Minibinder against a Chloroflexota peptidyl-prolyl isomerase: working through the interface one change at a time

The target is a peptidyl-prolyl cis-trans isomerase from Chloroflexota, an enzyme of the family that speeds up the flipping of peptide bonds before proline. The sequence here may be only one domain of the full protein. Everything below, structures and binding effects alike, is computed; nobody has measured any of it.

Target sequence: MIIDTSKNYTATIEMENDNLVLELFAKDAPVTVNNFVFLALSGFYDDSTFHRVIMGHLAQAGDPTGTGMGGPGYILPNEITEHKHVTGALSMAPWLKPNAIGSQFFICYVDLPEYDGLYSVFGELKRGWDTFIKLTPRDPTQNPLYSGDRIIRVIITEE

The site is mostly loop. One part runs from F38 to S48 on the target, with F38 and F44 as its aromatic residues and D46 and D47 as its acidic ones. Next to it are P64, T65, T67 and M69, then the stretch G71, P72 and G73, and finally W95, L96, K97 and P98. So a binder meets greasy patches, a small acidic corner and a good deal of exposed backbone that can take hydrogen bonds.

The binder is a 90-residue minibinder, and this is the starting design:

Starting sequence: MEFYLENMSREELIELIFLMIEAIELILKKMENTKKNPEIYYKSALPQYDGLIDLMDYFEENGGKIEEEVLKMVEKNGEKLEKFKERKER

Co-folded model of the target and the binder:
Amino acid sequence: MIIDTSKNYTATIEMENDNLVLELFAKDAPVTVNNFVFLALSGFYDDSTFHRVIMGHLAQAGDPTGTGMGGPGYILPNEITEHKHVTGALSMAPWLKPNAIGSQFFICYVDLPEYDGLYSVFGELKRGWDTFIKLTPRDPTQNPLYSGDRIIRVIITEE
Amino acid sequence: MEFYLENMSREELIELIFLMIEAIELILKKMENTKKNPEIYYKSALPQYDGLIDLMDYFEENGGKIEEEVLKMVEKNGEKLEKFKERKER
């Protein structure tokens, strides 16, 4: 484990115009936050995209391929906390199996209480709402000819 | 993503094979081009490549035929993985 759960962790998703700044719940979801921080620091999220953006629902990223199939080559079990899928919640998307996570994450545009107890909420959006609501809608099931909005890198701040 | 292979048509299995090939190719491109840690992409791609091989074996065991063009795409990916492994061992 590379994080210290006694400290506060912030993720900055660096975009071309402005940034998204998210608090990470290291005390409540330590395994999930550790995985996300490890991938971010390793450069795994560099030059990735928000490959699935469904207005009024969620924006999903964390797949280096942008296809929806990509992951880190391993799975971790879900880490269910008392945090709810409220507007701005940061949660892990499932990969390969139910109740398994890889690298893909999503941020909620609205409250999604139907997801509570199913997916691992591990943070929330604190700044960058204007950028978040302006993300380019993109539904991979429609075989779009354009890429999702680019993530330059994910910067981790420890305090 | 969940895959219930017994419930998939042959067309769906073929589409899944192509999707996995494409995803692996894109990860391998990142491995080749990154300025940071190429090993993180290698560790991502290798288990997915192994899973693709298992899926192709399942498809053939159930009467499917994999075209030579598809086999060449998969072999190319395998060669890139092997070359990366060899460079690290030297």

In the starting model, the binder's N-terminal loop (M1 to Y4) lies near target M69, K97 and P98. Its first helix runs past T65 and reaches the acidic corner through K30. The loop after that helix carries K36 and N37, and the second helix brings I40, Y41, S44, P47 and Q48 to the F44, G71 and W95 side. Each variant below changes one residue of the running best, which is the starting design to begin with.

1. Tried L to W at position 19, in the binder's first helix; binding to the target drops sharply, per model. In the running best, L19 only grazes target M69. W19 makes fuller contact with M69, and binder M1 picks up L96, but E2 loses P98 and Q48 loses both its hydrogen bond to the G71 backbone and its contact with W95. A likely reason is size: the large indole may fit here only at the expense of contacts elsewhere. The starting design stays the running best.

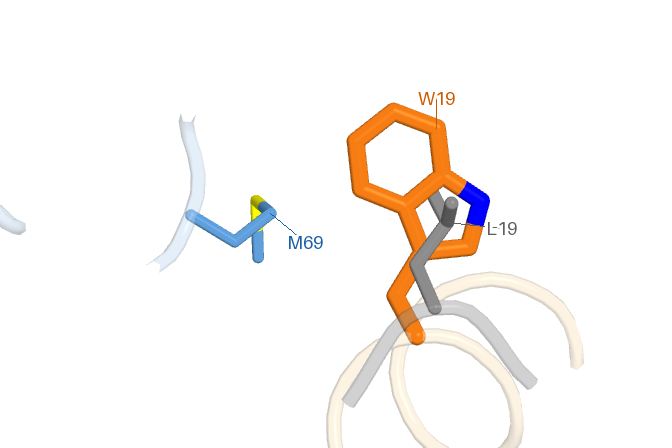
Close-up of the L to W change at position 19, with the old side chain in gray, the new one in orange and target residue M69 in blue. Here and below, any dashes link polar atoms that lie close in one sampled model; the text follows the consensus of the predictions, so the two can differ.

2. In simulations of the complex with the target, the K to M variant at position 30 binds far less favorably than the running best. K30 sits in the first helix, where its side chain hydrogen-bonds to the backbone of target D46 and D47 and lies against P64. M30 is left with a light touch on T67, and the whole pose shifts. Methionine has no charge and cannot replace those hydrogen bonds, which probably matters beside two acidic residues. K30 stays, and the running best is unchanged.

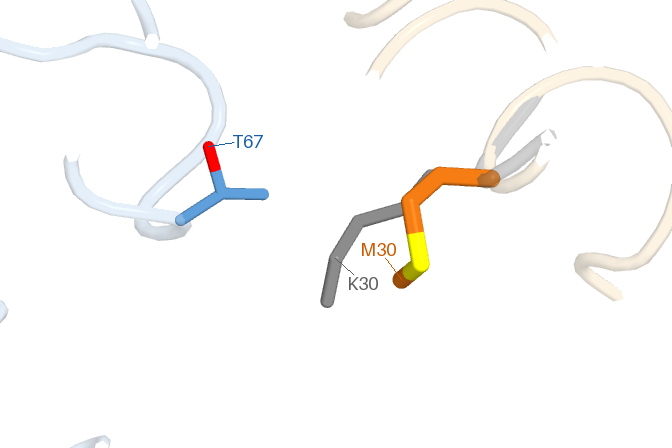
Close-up of the K to M change at position 30, with the old binder laid onto the new pose and target residue T67 drawn.

3. The L to T substitution at position 19 reduces predicted affinity for the target, though this is a plain loss rather than a large one. T19 makes only glancing contact with target T67 and M69, much as L19 does with M69. Around it, binder L16 gains M69, A23 gains T65 and I40 gains L39, while Q48 again loses G71 and W95. Threonine is smaller and more polar than leucine, which may suit this spot less well. The running best keeps L19.

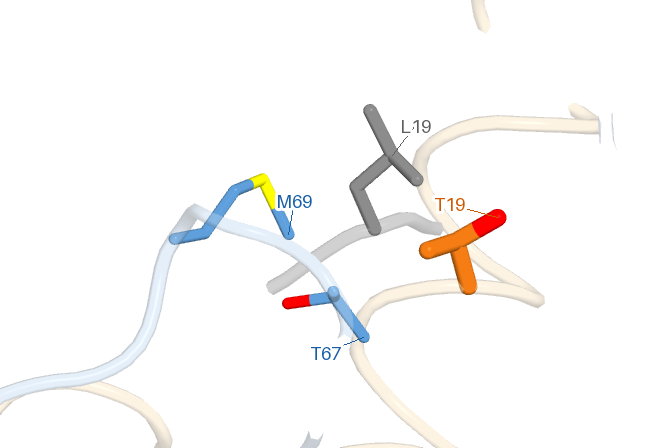
Close-up of the L to T change at position 19, with target residues T67 and M69 drawn.

4. Following F to Y at position 3, this binder is predicted to bind the target less tightly. F3 is in the N-terminal loop, with its ring against target M69. Y3 keeps an aromatic ring but has no lasting contact with the target in the model, and Q48, far along the binder chain, loses W95. The added hydroxyl makes the side chain more polar, perhaps a poorer match for a greasy methionine. The change is dropped and F3 remains.

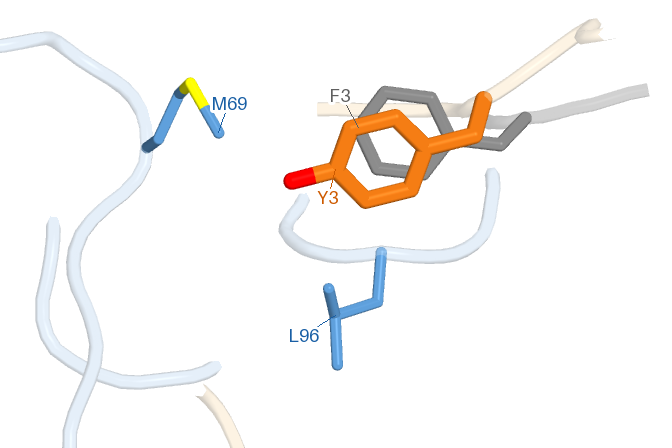
Close-up of the F to Y change at position 3, with target residues M69 and L96 drawn.

5. Tried F to S at position 3; binding to the target drops, per model. The contact between F3 and target M69 disappears, S3 finds nothing to replace it, and the neighboring E2 loses P98. Serine is both small and polar, so it offers little to an apolar partner, and that is the likeliest reading of the loss. The running best is still the starting design.

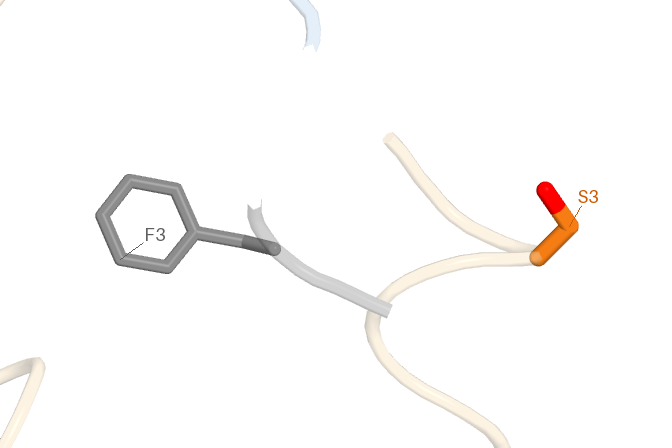
Close-up of the F to S change at position 3, with the old binder laid onto the new pose; no target residue is close enough to be drawn.

6. In simulations of the complex with the target, the L to F variant at position 26 binds far less favorably than the running best. L26 is in the first helix and rests against target T65. With F26 the model cannot settle on a placement it trusts, so there are no new contacts worth reading. The phenyl ring is bulkier than leucine, and lack of room is a reasonable guess. L26 is kept.

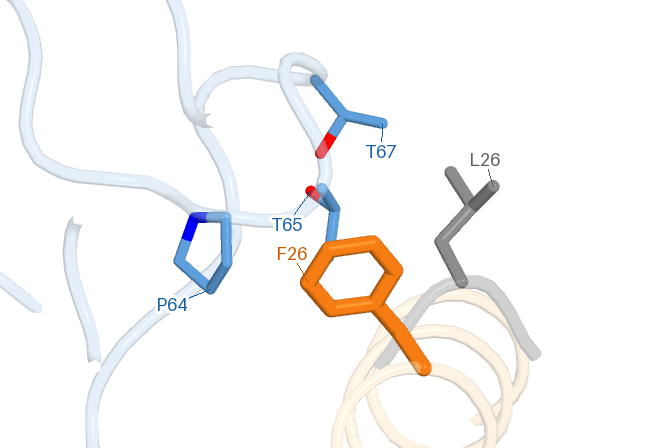
Close-up of the L to F change at position 26, with target residues P64, T65 and T67 drawn.

7. The Y to F substitution at position 4 reduces predicted affinity for the target. Y4, in the N-terminal loop, just brushes target P98, and F4 loses even that. Binder A23 gains a contact with T65, which evidently does not make up the difference. The change removes a single hydroxyl, and the listed contacts give that hydroxyl no partner on the target, so they don't really explain the result. Y4 stays in the running best.

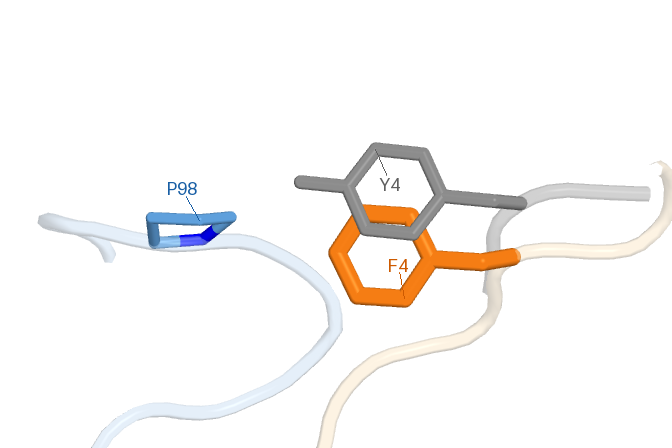
Close-up of the Y to F change at position 4, with target residue P98 drawn.

8. Following L to Y at position 26, this binder is predicted to bind the target much less tightly. The starting point is again L26 against target T65, and again the model gives no placement for the new side chain that can be relied on. Tyrosine is larger than leucine and also brings a polar group, so size remains the simplest inference for this position. The running best does not change.

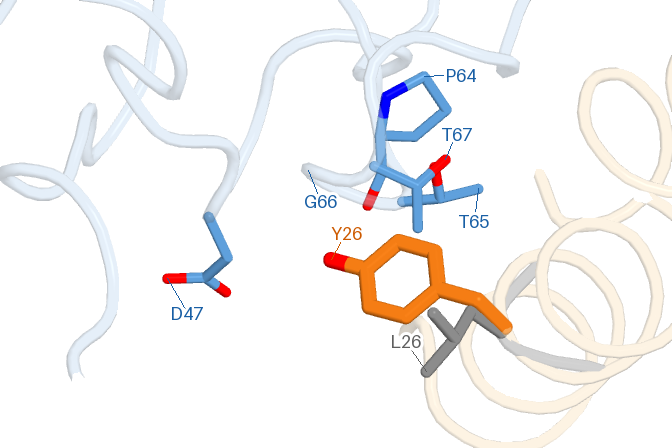
Close-up of the L to Y change at position 26, with the variant laid onto the earlier design's pose and target residues D47, P64, T65, G66 and T67 drawn.

9. Tried N to H at position 37; binding to the target drops sharply, per model. N37 is in the loop between the first two helices, where it lightly touches target S42. Once histidine is there, the model is no longer sure how the complex fits together. Histidine is bulkier than asparagine, which may be part of the problem, but one slight contact is thin evidence for so large an effect. N37 is retained.

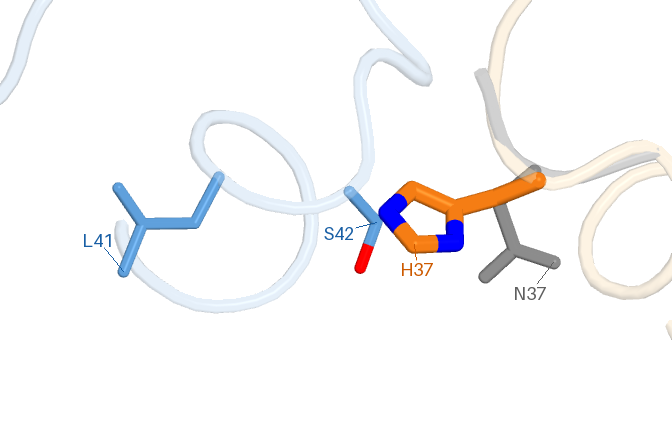
Close-up of the N to H change at position 37, with target residues L41 and S42 drawn.

10. In simulations of the complex with the target, the N to G variant at position 37 binds far less favorably than the running best. G37 still grazes target S42, just as N37 does. Elsewhere M1 gains L96 and E2 loses P98, a modest exchange. Glycine has no side chain and makes a loop more flexible, so the loss may come from the binder's own loop, but the contacts alone do not show it. The running best still carries N37.

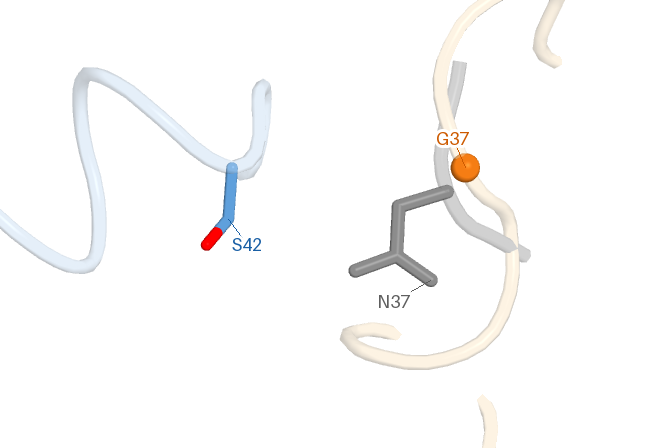
Close-up of the N to G change at position 37, with target residue S42 drawn.

11. The E to V substitution at position 2 enhances predicted affinity for the target, by a plain margin. E2, in the N-terminal loop, lies against target K97 and P98. In the model of this variant, V2 has no lasting contact with the target at all, so the contacts do not explain the gain. What can be said is that a charged side chain gives way to a small apolar one and the prediction improves. This variant becomes the running best, and V2 is carried forward.

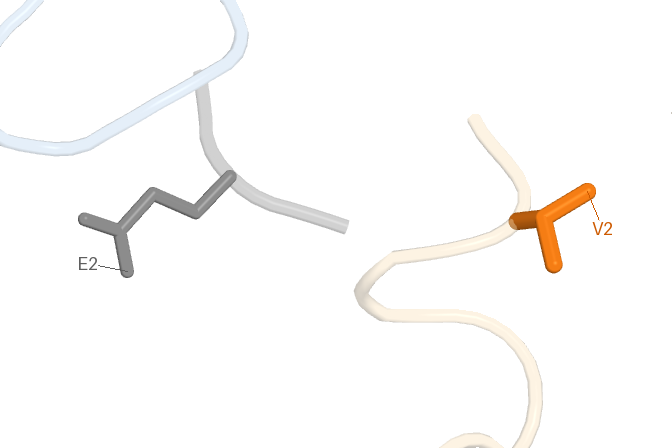
Close-up of the E to V change at position 2, with the old binder laid onto the new pose; no target residue is close enough to be drawn.

12. Following S to A at position 44, this binder is predicted to bind the target less tightly. S44 is in the second helix, where its side chain hydrogen-bonds to the backbone of target G71 and also touches P72. A44 keeps P72 and adds F44, but it has no hydroxyl, so the bond to G71 is gone. Losing that bond is the likely cause. The running best remains the design with V2.

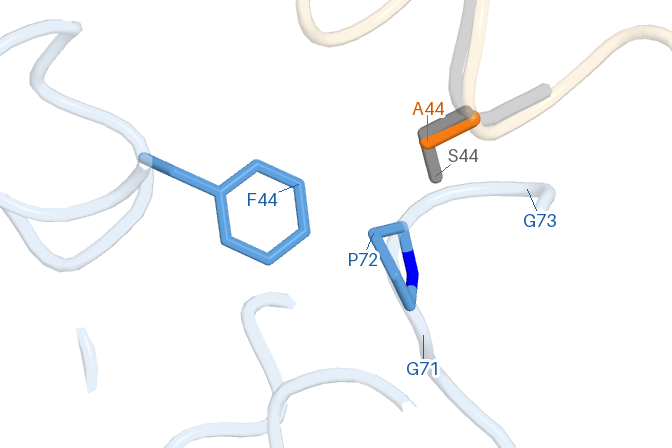
Close-up of the S to A change at position 44, with target residues F44, G71, P72 and G73 drawn.

13. Tried A to I at position 23; binding to the target drops sharply, per model. A23 is on the first helix and comes lightly up to target T65, T67 and M69. With isoleucine there, the model has no dependable arrangement to offer. Three target residues already lie close to this small alanine, so the extra bulk probably has nowhere to go. A23 stays.

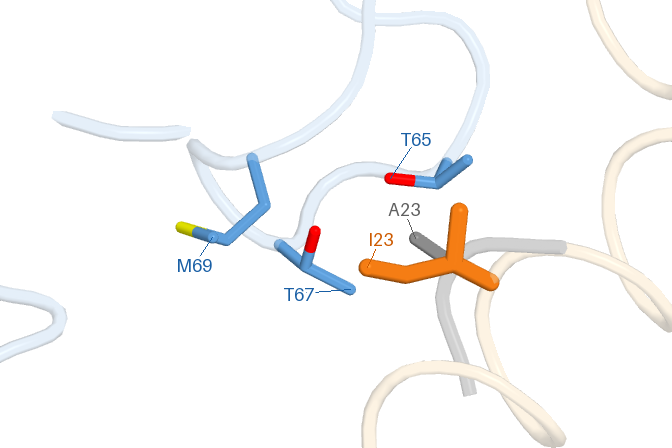
Close-up of the A to I change at position 23, with target residues T65, T67 and M69 drawn.

14. In simulations of the complex with the target, the Y to L variant at position 41 binds far less favorably than the running best. Y41, in the second helix, uses its side chain to hydrogen-bond to the backbone of target G43 and F44, and it also lies against F44. The model cannot place L41 with any certainty. Leucine is greasy enough for F44 but cannot form those hydrogen bonds, which is the probable reason. The running best keeps Y41.

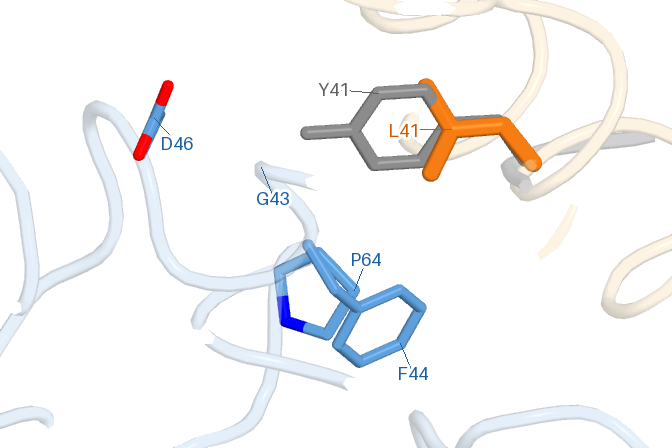
Close-up of the Y to L change at position 41, with the variant laid onto the earlier design's pose and target residues G43, F44, D46 and P64 drawn.

15. The K to R substitution at position 36 enhances predicted affinity for the target, again by a plain margin. K36, in the loop after the first helix, forms a salt bridge with target D46 and touches G43. R36 keeps the salt bridge, gives up G43, and adds side-chain hydrogen bonds to the backbone of A40 and L41. Arginine has the same positive charge with more hydrogen-bonding capacity, which fits the gain. This variant is the new running best, carrying V2 and R36.

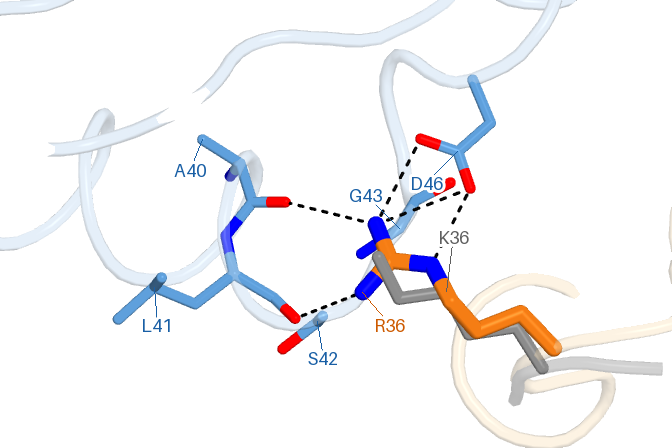
Close-up of the K to R change at position 36, with target residues A40, L41, S42, G43 and D46 drawn.

16. Following L to S at position 26, this binder is predicted to bind the target less tightly. S26 still touches target T65, as L26 does, but Y41 loses its hydrogen bond to the F44 backbone. Serine is smaller and more polar than leucine, so a weaker apolar contact is a fair inference, though the link to Y41 is unclear. L26 is kept once more.

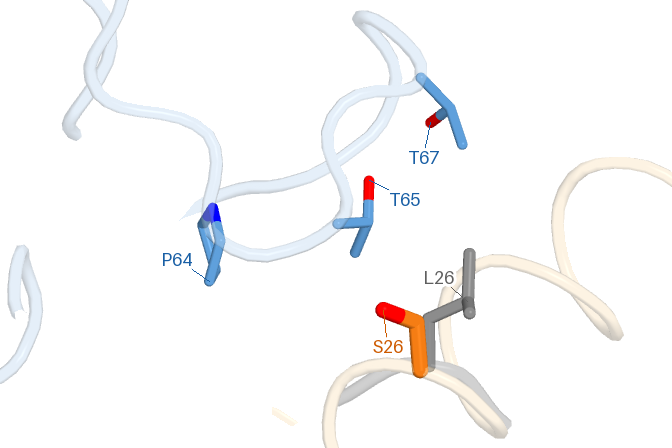
Close-up of the L to S change at position 26, with target residues P64, T65 and T67 drawn.

17. Tried M to V at position 1; binding to the target holds about level, per model. M1 lies against target M69, and its backbone hydrogen-bonds with the backbone of P94 and L96. V1 loses all of that and only skims L96. On contacts alone one would expect a penalty, and the model shows no clear one, so the contacts do not account for this result. With no gain, the change isn't adopted.

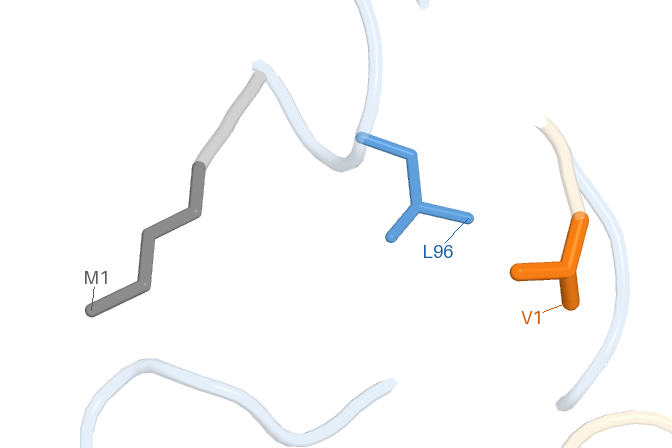
Close-up of the M to V change at position 1, with the old binder laid onto the new pose and target residue L96 drawn.

18. In simulations of the complex with the target, the F to V variant at position 3 binds about as favorably as the running best. F3 touches target M69 and shares a backbone-to-backbone hydrogen bond with L96. V3 gives up M69 but keeps the bond to L96. Valine is smaller than phenylalanine yet still apolar, which may be why the change is tolerated. It brings no gain, so F3 stays.

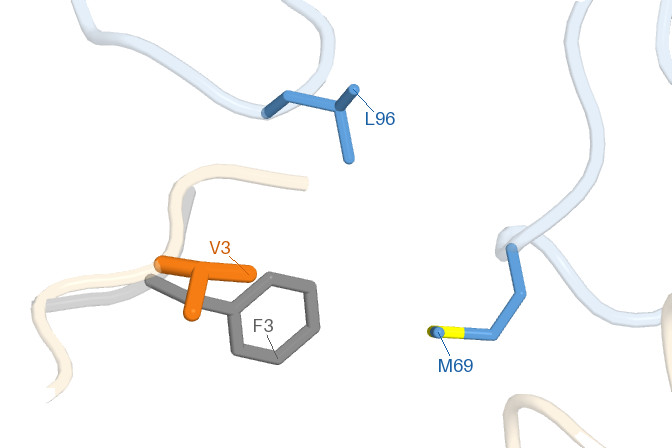
Close-up of the F to V change at position 3, with target residues M69 and L96 drawn.

The overall best is therefore the starting design with two changes, E to V at position 2 and K to R at position 36. It is predicted to bind far better than the start, and the model is confident about its interface.

Final sequence: MVFYLENMSREELIELIFLMIEAIELILKKMENTKRNPEIYYKSALPQYDGLIDLMDYFEENGGKIEEEVLKMVEKNGEKLEKFKERKER

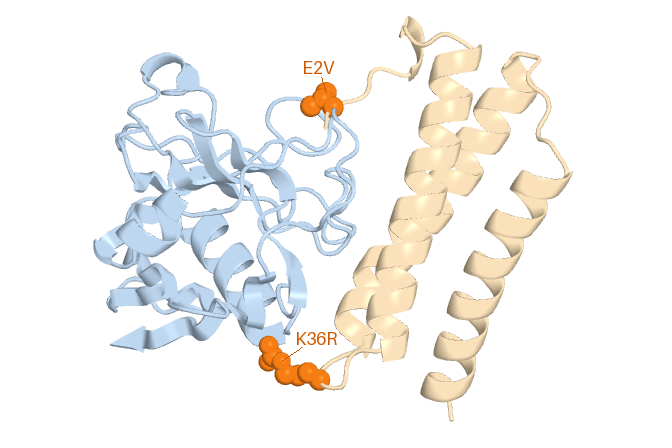
The whole final complex, with the target in pale blue, the binder in pale orange, and the side chains that differ from the start, V2 and R36, as orange spheres.

What does this target want from a binder? The predictions favor hydrogen-bonding side chains where its backbone is exposed. K30 reaches the backbone of D46 and D47, Y41 that of G43 and F44, and S44 that of G71. Replacing any of the three with a side chain that cannot hydrogen-bond costs predicted binding, and for K30 and Y41 the cost is large. Position 36 wants a positive charge facing D46, with arginine favored over lysine.

The first helix wants restraint. Leucine is the best of the residues tried at 19 and 26: larger aromatics are heavily penalized, and smaller polar residues lose less but still lose. Position 23 does better with alanine than with isoleucine. N37 should be left alone, since both histidine and glycine cost a lot. In the final model its side chain hydrogen-bonds to the S42 backbone, which may be part of the reason.

The N-terminal loop is more forgiving, but not everywhere. Position 2 prefers valine to glutamate, and in the final model V2 does lie against L96, K97 and P98, even though the model in which it was first tried shows no such contact. Position 3 accepts phenylalanine or valine but not tyrosine or serine, so an apolar side chain looks safer there. Position 1 tolerates valine, while Y4 is better left as tyrosine, for reasons the contacts don't reveal.

I27, I40, P47 and Q48 also touch the target in the final model, against T65, the F38 to F44 patch, G73 and W95 respectively, with Q48 hydrogen-bonding to the G71 backbone as well. None of them was varied, so their importance is only inferred. The things to avoid, on these predictions, are extra bulk along the first helix and the loss of a side chain that hydrogen-bonds to the target's backbone.